Engineer: The target is a cupin from Bacillaceae. Its site is a largely hydrophobic stretch of beta strands bordered by loops, and the binder is a helical minibinder of 75 residues.

Target sequence: MKLYQYAQRKTDSMLYQSYHFNTILSQTGDVKINYISLAPYDYAPKTEATIPKLLLIISGEGWIANSEGRIYVNFGEAVFWKAGEYVEFGSADGMTCISIEGFEISPDTWLQVLHKGTTSS

Starting binder: GFPLYEFLKVIYETVRAHPKTRRERLIVEVLGRALNEIERLSREEGNDAAIRRKYPASEAVQIVVSFLREVARMD

In silico complex, binder last:
Amino acid sequence: MKLYQYAQRKTDSMLYQSYHFNTILSQTGDVKINYISLAPYDYAPKTEATIPKLLLIISGEGWIANSEGRIYVNFGEAVFWKAGEYVEFGSADGMTCISIEGFEISPDTWLQVLHKGTTSS
Amino acid sequence: GFPLYEFLKVIYETVRAHPKTRRERLIVEVLGRALNEIERLSREEGNDAAIRRKYPASEAVQIVVSFLREVARMD
């Protein structure tokens, strides 16, 4: 098991991205899996997905961001990004997730699509 | 393929170390029982077939979701 920095600081810049971000990385075969525990006010900074990614919300509540704003998410919901899409999510009150990255996940074939509007306005 | 037993065991050990919520404690319970059943089947078969079974990625994810659905029903 590899240890990761708790939060990534920009070099002496005026901005810090996160106060608390914790992840545990596991790689098995052709799938990459992370257990992500966000403390209150933690967020994952915007990052491009290099392979398809499914985020499962397993406890708590939070938001995911797209170009139109933030979408509220909670337990029992999942988020899928194609390769090349930008991933950004966080939580004001804390949230635990399982992140699964792989080429053949195909959630449309076995998960019900959930339609939500953005909360930015 | 994806070795489901090892994946479930990683999640189980991770959450078991520091459960923060009631739902996380339920996850430990559900996964613990599933792991015990897989281990029991492997002992009965006399070879680690159940432990070593590999799944396509999408099938493995669906099985994980089914365990999370079970947790939701208990909560």

Analyst: Nothing here has been made or tested; structures and binding effects alike are predictions. Every mutation is in the binder, and each mutant is built on and compared with the reference, the best design so far.

Engineer: Take F2L+V64G. The binder's F2, in the opening loop, rests on target V31 and I33, while its V64, in helix 4, grazes target L56. What is the impact on binding strength?

Analyst: Predicted binding strength drops sharply, and the mutant has no reliable placement on the target. Glycine may destabilize helix 4 and leave a hydrophobic gap, but the two mutations are not separated here.

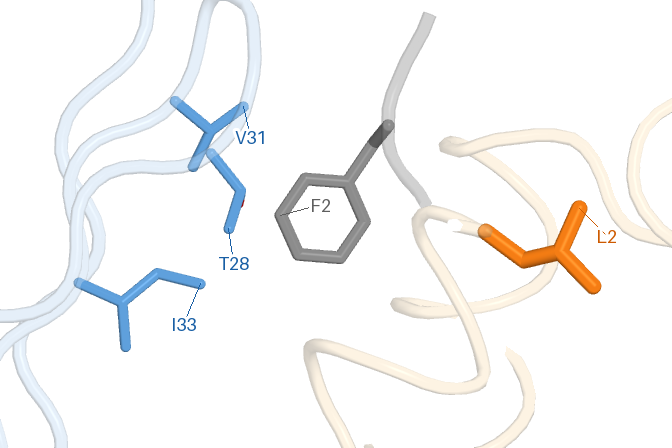
F2L overlaid on the reference pose, with the old side chain gray, the new one orange, and target T28, V31 and I33 blue. Each close-up shows one of several predicted models, with close polar atoms joined by dashes; a bond that most other predictions lack is treated as absent in the text.

Engineer: The binder's R23, in helix 2, lies against target F75. Does R23K bring stronger binding?

Analyst: No, predicted binding matches the reference, so arginine stays. Lysine keeps that contact, touches target D12 and hydrogen-bonds to the backbone of target K10. One long, positive side chain apparently substitutes for another.

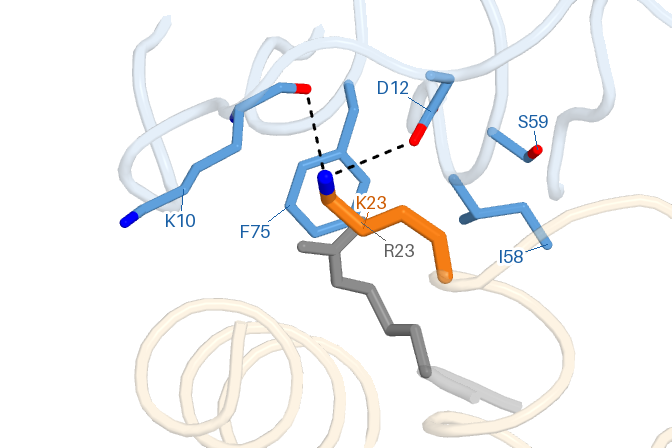
R23K with target K10, D12 and F75.

Engineer: In helix 2, binder E24 hydrogen-bonds to target Y35. In helix 4, binder S58 brushes target E104, I105 and W110. Would E24L+S58T be preferred for engaging the target?

Analyst: No, the reference is expected to bind far better. No dependable bound arrangement emerges. Leucine cannot make glutamate's side-chain hydrogen bonds, which is a plausible cause, although the threonine could contribute.

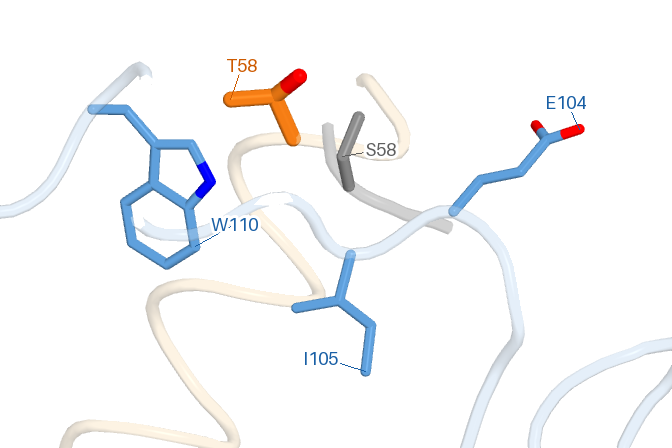
S58T overlaid on the reference pose, near target E104, I105 and W110.

Engineer: Binder F7, in helix 1, sits against target I33. Is it fair to say F7I outperforms the reference?

Analyst: No, modelled performance is on par, and it is not kept. Isoleucine still meets target I33, though binder F2 loses its contact with that residue. A hydrophobic side chain seems sufficient here, even without a ring.

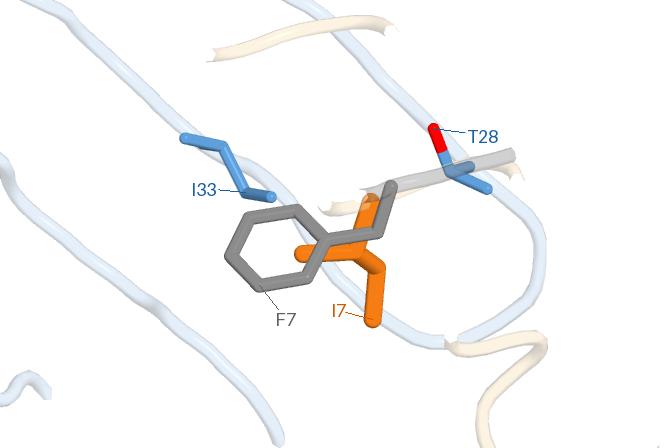
F7I beside target T28 and I33.

Engineer: Binder V10, also in helix 1, has no consistent contact with the target. Is V10W worth synthesizing for tighter binding?

Analyst: No, it is predicted to bind worse. Its position on the target is uncertain, so contacts cannot explain the loss. Tryptophan may simply be too bulky for the space beside the strands.

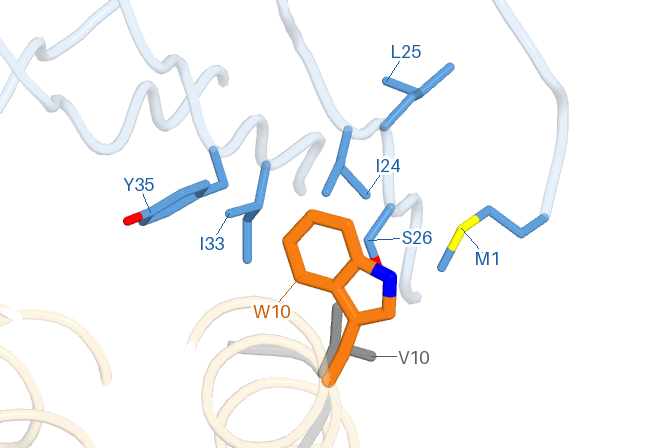
V10W overlaid on the reference pose, near target I24, S26, I33 and Y35.

Engineer: Back to binder F2, the loop residue on target V31 and I33. How does F2V affect binding strength?

Analyst: Computed binding strength increases greatly, and this becomes the reference. Valine touches only target V31. The backbone of binder G1 now hydrogen-bonds to target D30, and binder F7 reaches target T28 and V31, though binder I11 leaves target I98. The smaller residue probably lets the binder's N-terminus settle closer. Since phenylalanine is dispensable, suspicion in F2L+V64G leans toward the glycine, without clearing the leucine.

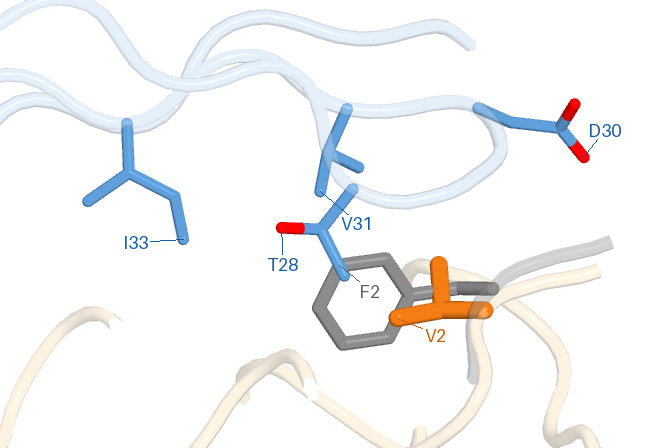
F2V with target T28, D30, V31 and I33.

Engineer: Binder V15, in helix 1, leans on target Y35. Does V15W give stronger binding than the new reference?

Analyst: No, predicted binding weakens severely. Tryptophan keeps target Y35 and adds target I58 and I98, so the contacts alone do not explain it. The large ring may crowd an already filled space; touching more residues need not mean fitting better.

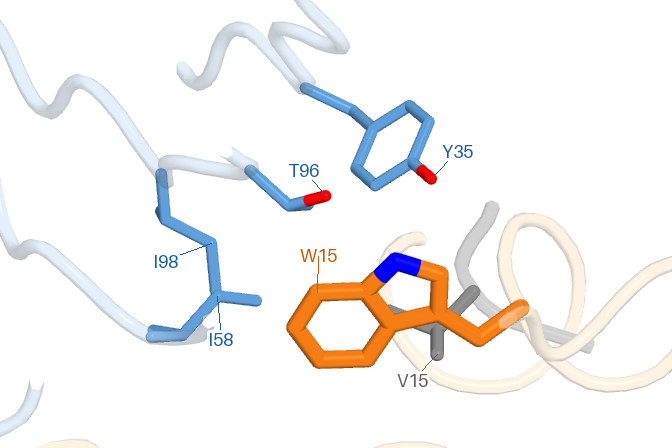
V15W among target Y35, I58, T96 and I98.

Engineer: Binder A72, late in helix 4, contacts target F75. Would A72R be preferred over the reference?

Analyst: No, the reference binds much better in the predictions. Arginine still touches target F75, so no lost contact accounts for this. A long, charged side chain is probably costly where a methyl group sits against an aromatic ring.

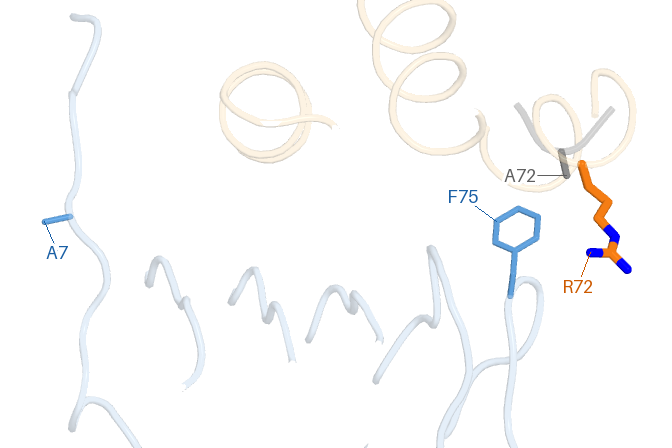
A72R near target A7 and F75.

Engineer: Binder T14, in helix 1, touches target I24 and Y35. Does T14A outperform the reference?

Analyst: It does in the predictions, and F2V+T14A becomes the reference. Alanine retains only target Y35. Binder I11 trades target I33 for I98, binder K20 gains a hydrogen bond to target Y35, and binder E24 switches its hydrogen bond from target Y35 to S59. Alanine suits a helix better than beta-branched threonine, which may help the neighbors settle.

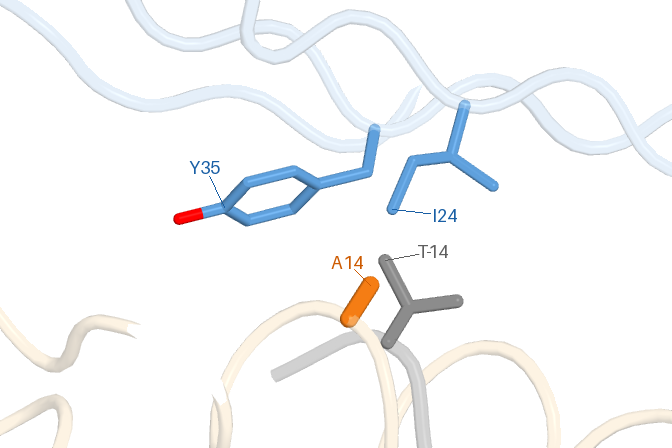
T14A beside target I24 and Y35.

Engineer: Binder S58 now rests on target I105 and hydrogen-bonds to its backbone and to target W110. Is S58N worth making for tighter binding?

Analyst: Probably not; predicted binding looks unchanged, so serine stays. Asparagine bonds to the backbone of target E104 and S106 and touches target I105 and S106. Elsewhere, binder T21 meets target D12, and binder R25 meets target L15. It looks like an even exchange of polar contacts at the rim.

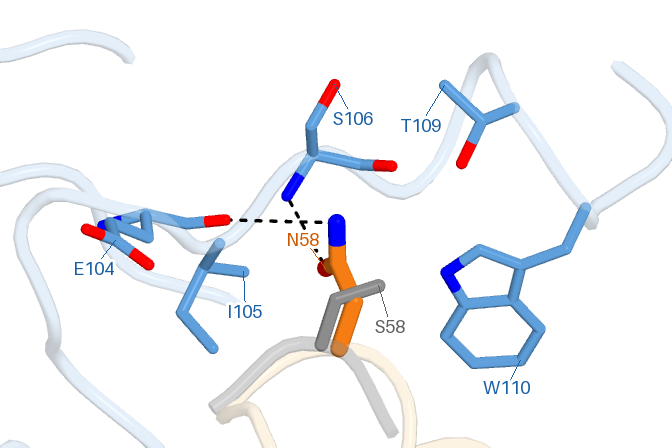
S58N with target E104, I105, S106 and W110.

Engineer: Binder V61, in helix 4, nestles against target I100 and W110. What does V61I do to binding strength?

Analyst: Modelled binding strength is unaffected, and the reference stands. Isoleucine also reaches target I105, while binder S58 loses its hydrogen bond to target W110. The gain and the loss may cancel.

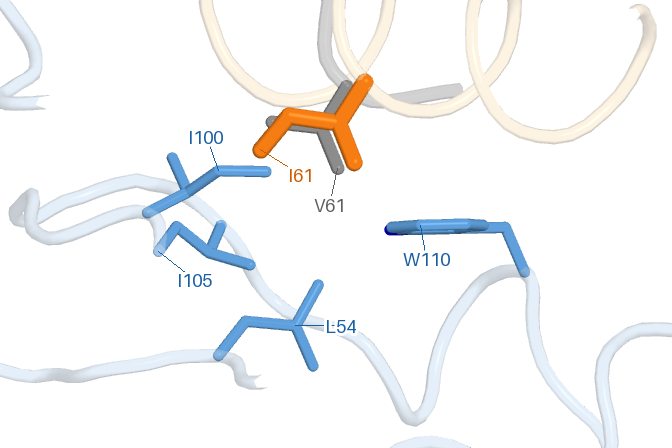
V61I among target I100, I105 and W110.

Engineer: One turn along, binder V65 contacts target Y6, L56 and W110. Does V65I strengthen binding?

Analyst: No, computed binding is level with the reference, so valine remains. Isoleucine holds the same partners and adds target L111. This patch seems to have room for another methyl group without rewarding it.

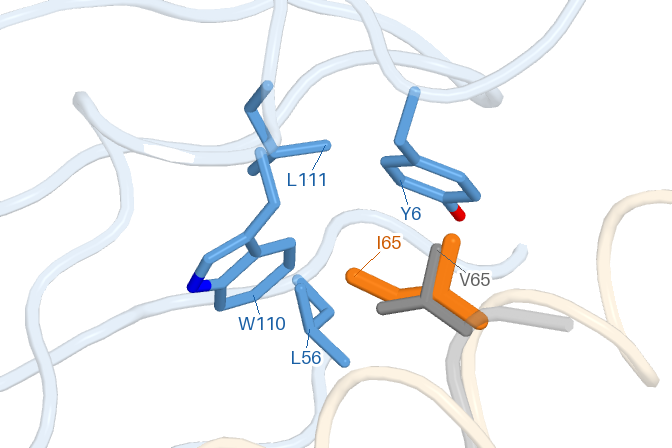
V65I with target Y6, L56, W110 and L111.

Engineer: Would V65E, replacing that same valine against target Y6, L56 and W110, be the preferred binder?

Analyst: No, the reference is predicted to bind far better, and the mutant finds no convincing docked position. With isoleucine tolerated, the likely problem is burying a negative charge among hydrophobic and aromatic side chains.

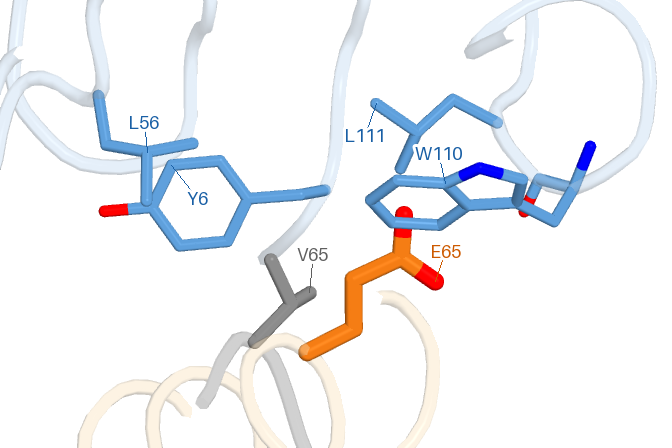
V65E overlaid on the reference pose, among target Y6, L56, W110 and L111.

Engineer: Binder H18, in a loop, only skims target Y35, as binder V64 does target L56. Can we say H18N+V64L outperforms the reference?

Analyst: Yes, it is predicted to bind better, and both mutations join the reference. Asparagine still only skims target Y35, whereas leucine sits firmly on target L56. Binder I11 regains target I33, and binder S58 loses its hydrogen bond to target W110. Fuller hydrophobic packing by leucine is a plausible reason, but neither mutation appears alone, so the credit stays with the pair.

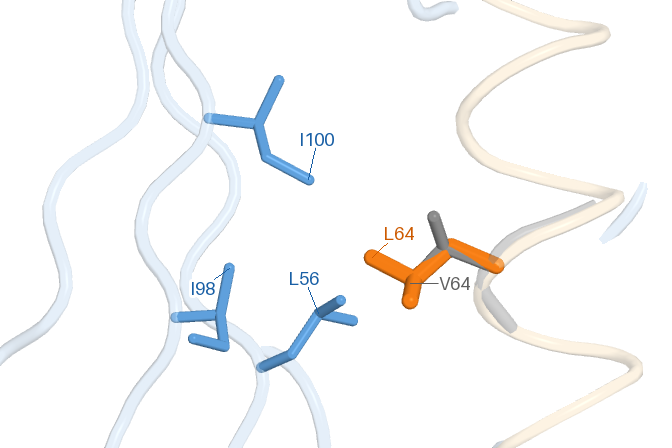
V64L beside target L56, I98 and I100.

Engineer: The binder's loop residue K20 lies on target Y19 and hydrogen-bonds to target Y35 and S37. Its Q62, in helix 4, touches target W110. Is K20F+Q62V worth synthesizing?

Analyst: No, expect it to bind worse. Valine keeps target W110, but phenylalanine merely grazes target Y16. Binder E24 also loses its bond to target S59, and binder S58 leaves target I105. Losing the polar network around the lysine may be responsible, though Q62V cannot be excluded.

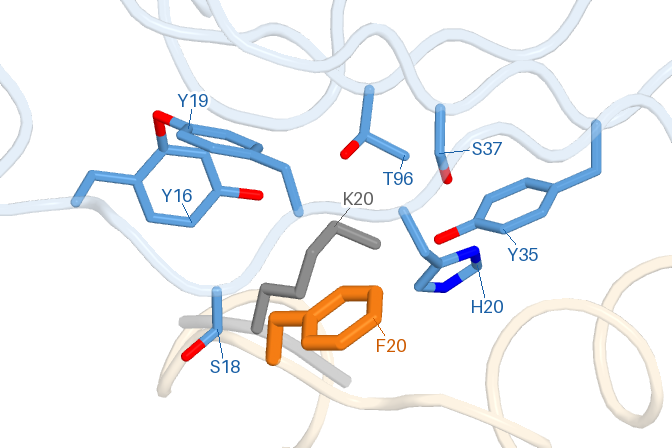
K20F with target Y16, Y19, Y35 and S37.

Engineer: D75, at the binder's C-terminus, makes no lasting contact with the target. What is the impact of D75R?

Analyst: Predicted binding strength is about the same, so it is not adopted. Arginine finds no steady partner either, which probably explains why reversing the charge matters so little.

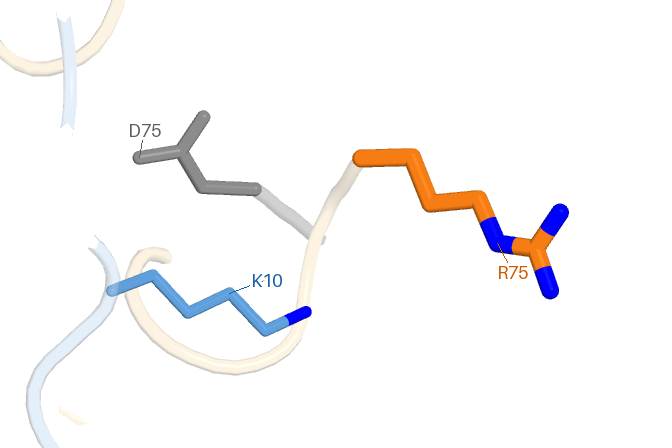
D75R shown with target K10.

Engineer: Binder A14, in helix 1, rests on target Y35. Does A14Y bring stronger binding?

Analyst: No, modelled binding matches the reference, and alanine stays. Tyrosine touches target T23, L25 and Y35, hydrogen-bonding to that threonine. Binder R23 bonds to the backbone of target I58, binder E24 bonds to target Y35, and binder R69 meets target A7. In exchange, binder I11 loses target I98, and binder K20 loses its bonds to target Y35 and S37. Since a large residue fits, alanine's advantage over threonine may concern beta-branching more than size.

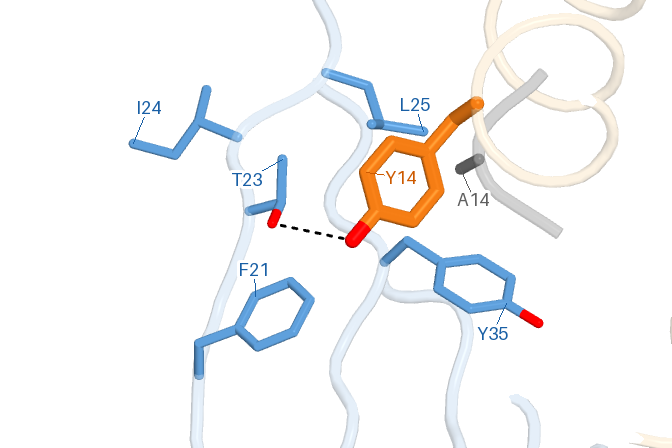
A14Y near target T23, L25 and Y35.

Engineer: Binder R23 now forms a salt bridge with target D12 while lying on target F75. Would R23T be preferred?

Analyst: No, neither is predicted to bind better, so the reference holds. Threonine touches target K10 and F75 and hydrogen-bonds to target D12 through both side chain and backbone. The backbone of binder R22 also bonds to target D12, and binder K20 gains target S18 and T96. However, binder G1 loses its bond to the backbone of target D30, and binder E6 leaves target T28. The new hydrogen bonds seem to make up for the salt bridge.

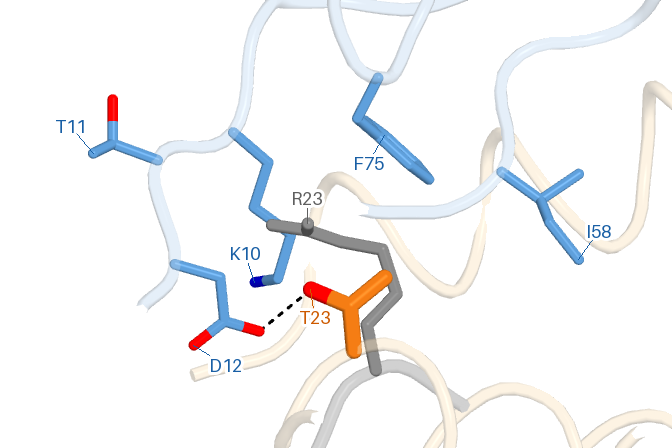
R23T with target K10, D12 and F75.

Engineer: Binder F7 now contacts target V31, I33 and I100, and the binder's loop residue T21 hydrogen-bonds to target S59. Does F7H+T21G outperform the reference?

Analyst: No, it underperforms by a wide margin in the predictions. Histidine keeps only target I33, glycine has no stable contact, and the binder shifts. Binder P3 and E6 leave target T28, and binder G1 loses its bond to the backbone of target D30. Binder S58 gains a bond to the backbone of target I105, and binder L64 reaches target I98. A more polar ring on a hydrophobic patch, a loosened loop, or both could be responsible.

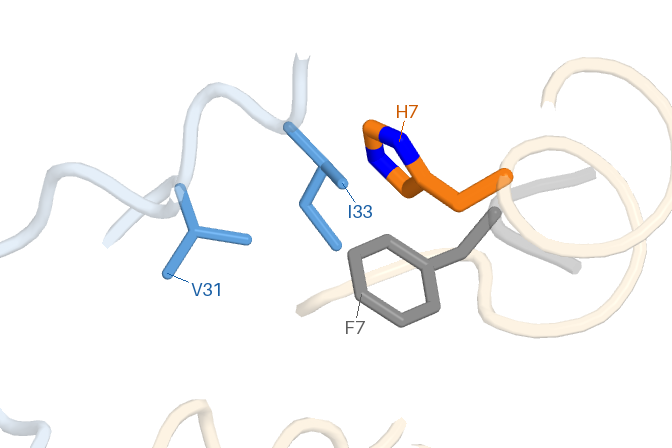
F7H near target V31 and I33, with the reference binder overlaid on the mutant's pose.

Engineer: Which design ranks highest overall?

Analyst: F2V+T14A+H18N+V64L, which has a confidently modelled interface and is predicted to bind far better than the start.

Final binder: GVPLYEFLKVIYEAVRANPKTRRERLIVEVLGRALNEIERLSREEGNDAAIRRKYPASEAVQILVSFLREVARMD

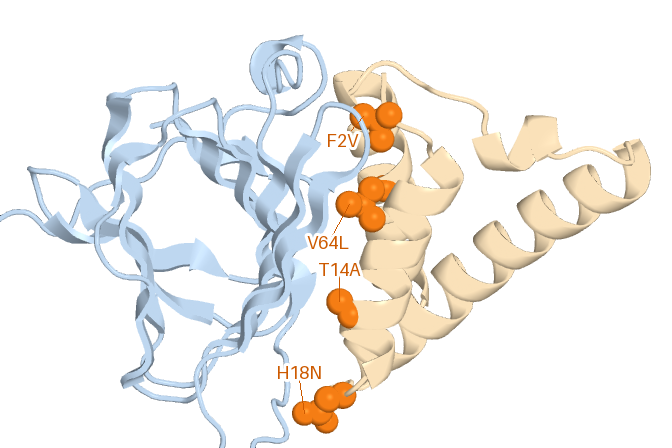
The whole final complex, with the target pale blue, the binder pale orange, and side chains that differ from the start as orange spheres.

Engineer: So what does this target want from a binder?

Analyst: The predictions favor a closely fitted hydrophobic face. Binder F7, V10, I11, A14 and V15 cover the strands around target V31, I33, Y35 and I98. Binder V61, L64, V65 and L68 cover target Y6, L56, I58, I100 and W110. On the binder, isoleucine is tolerated at 7, 61 and 65, valine is favored over phenylalanine at 2, and alanine or tyrosine serves at 14. Leucine at 64 is favored together with asparagine at 18.

Beside that face, the predictions favor keeping polar binder K20, T21 and E24, which hydrogen-bond with target Y35, S37, S59 and T96, though the evidence comes from paired mutations. Binder positions 23, 58 and 75 accept some other polar residues without gain.

They disfavor tryptophan at binder 10 or 15, glutamate at 65 and arginine at 72, and the pairs that put glycine at 21 or 64 also fare poorly. Where the helices already lie close against the target, avoid large rings and buried charge.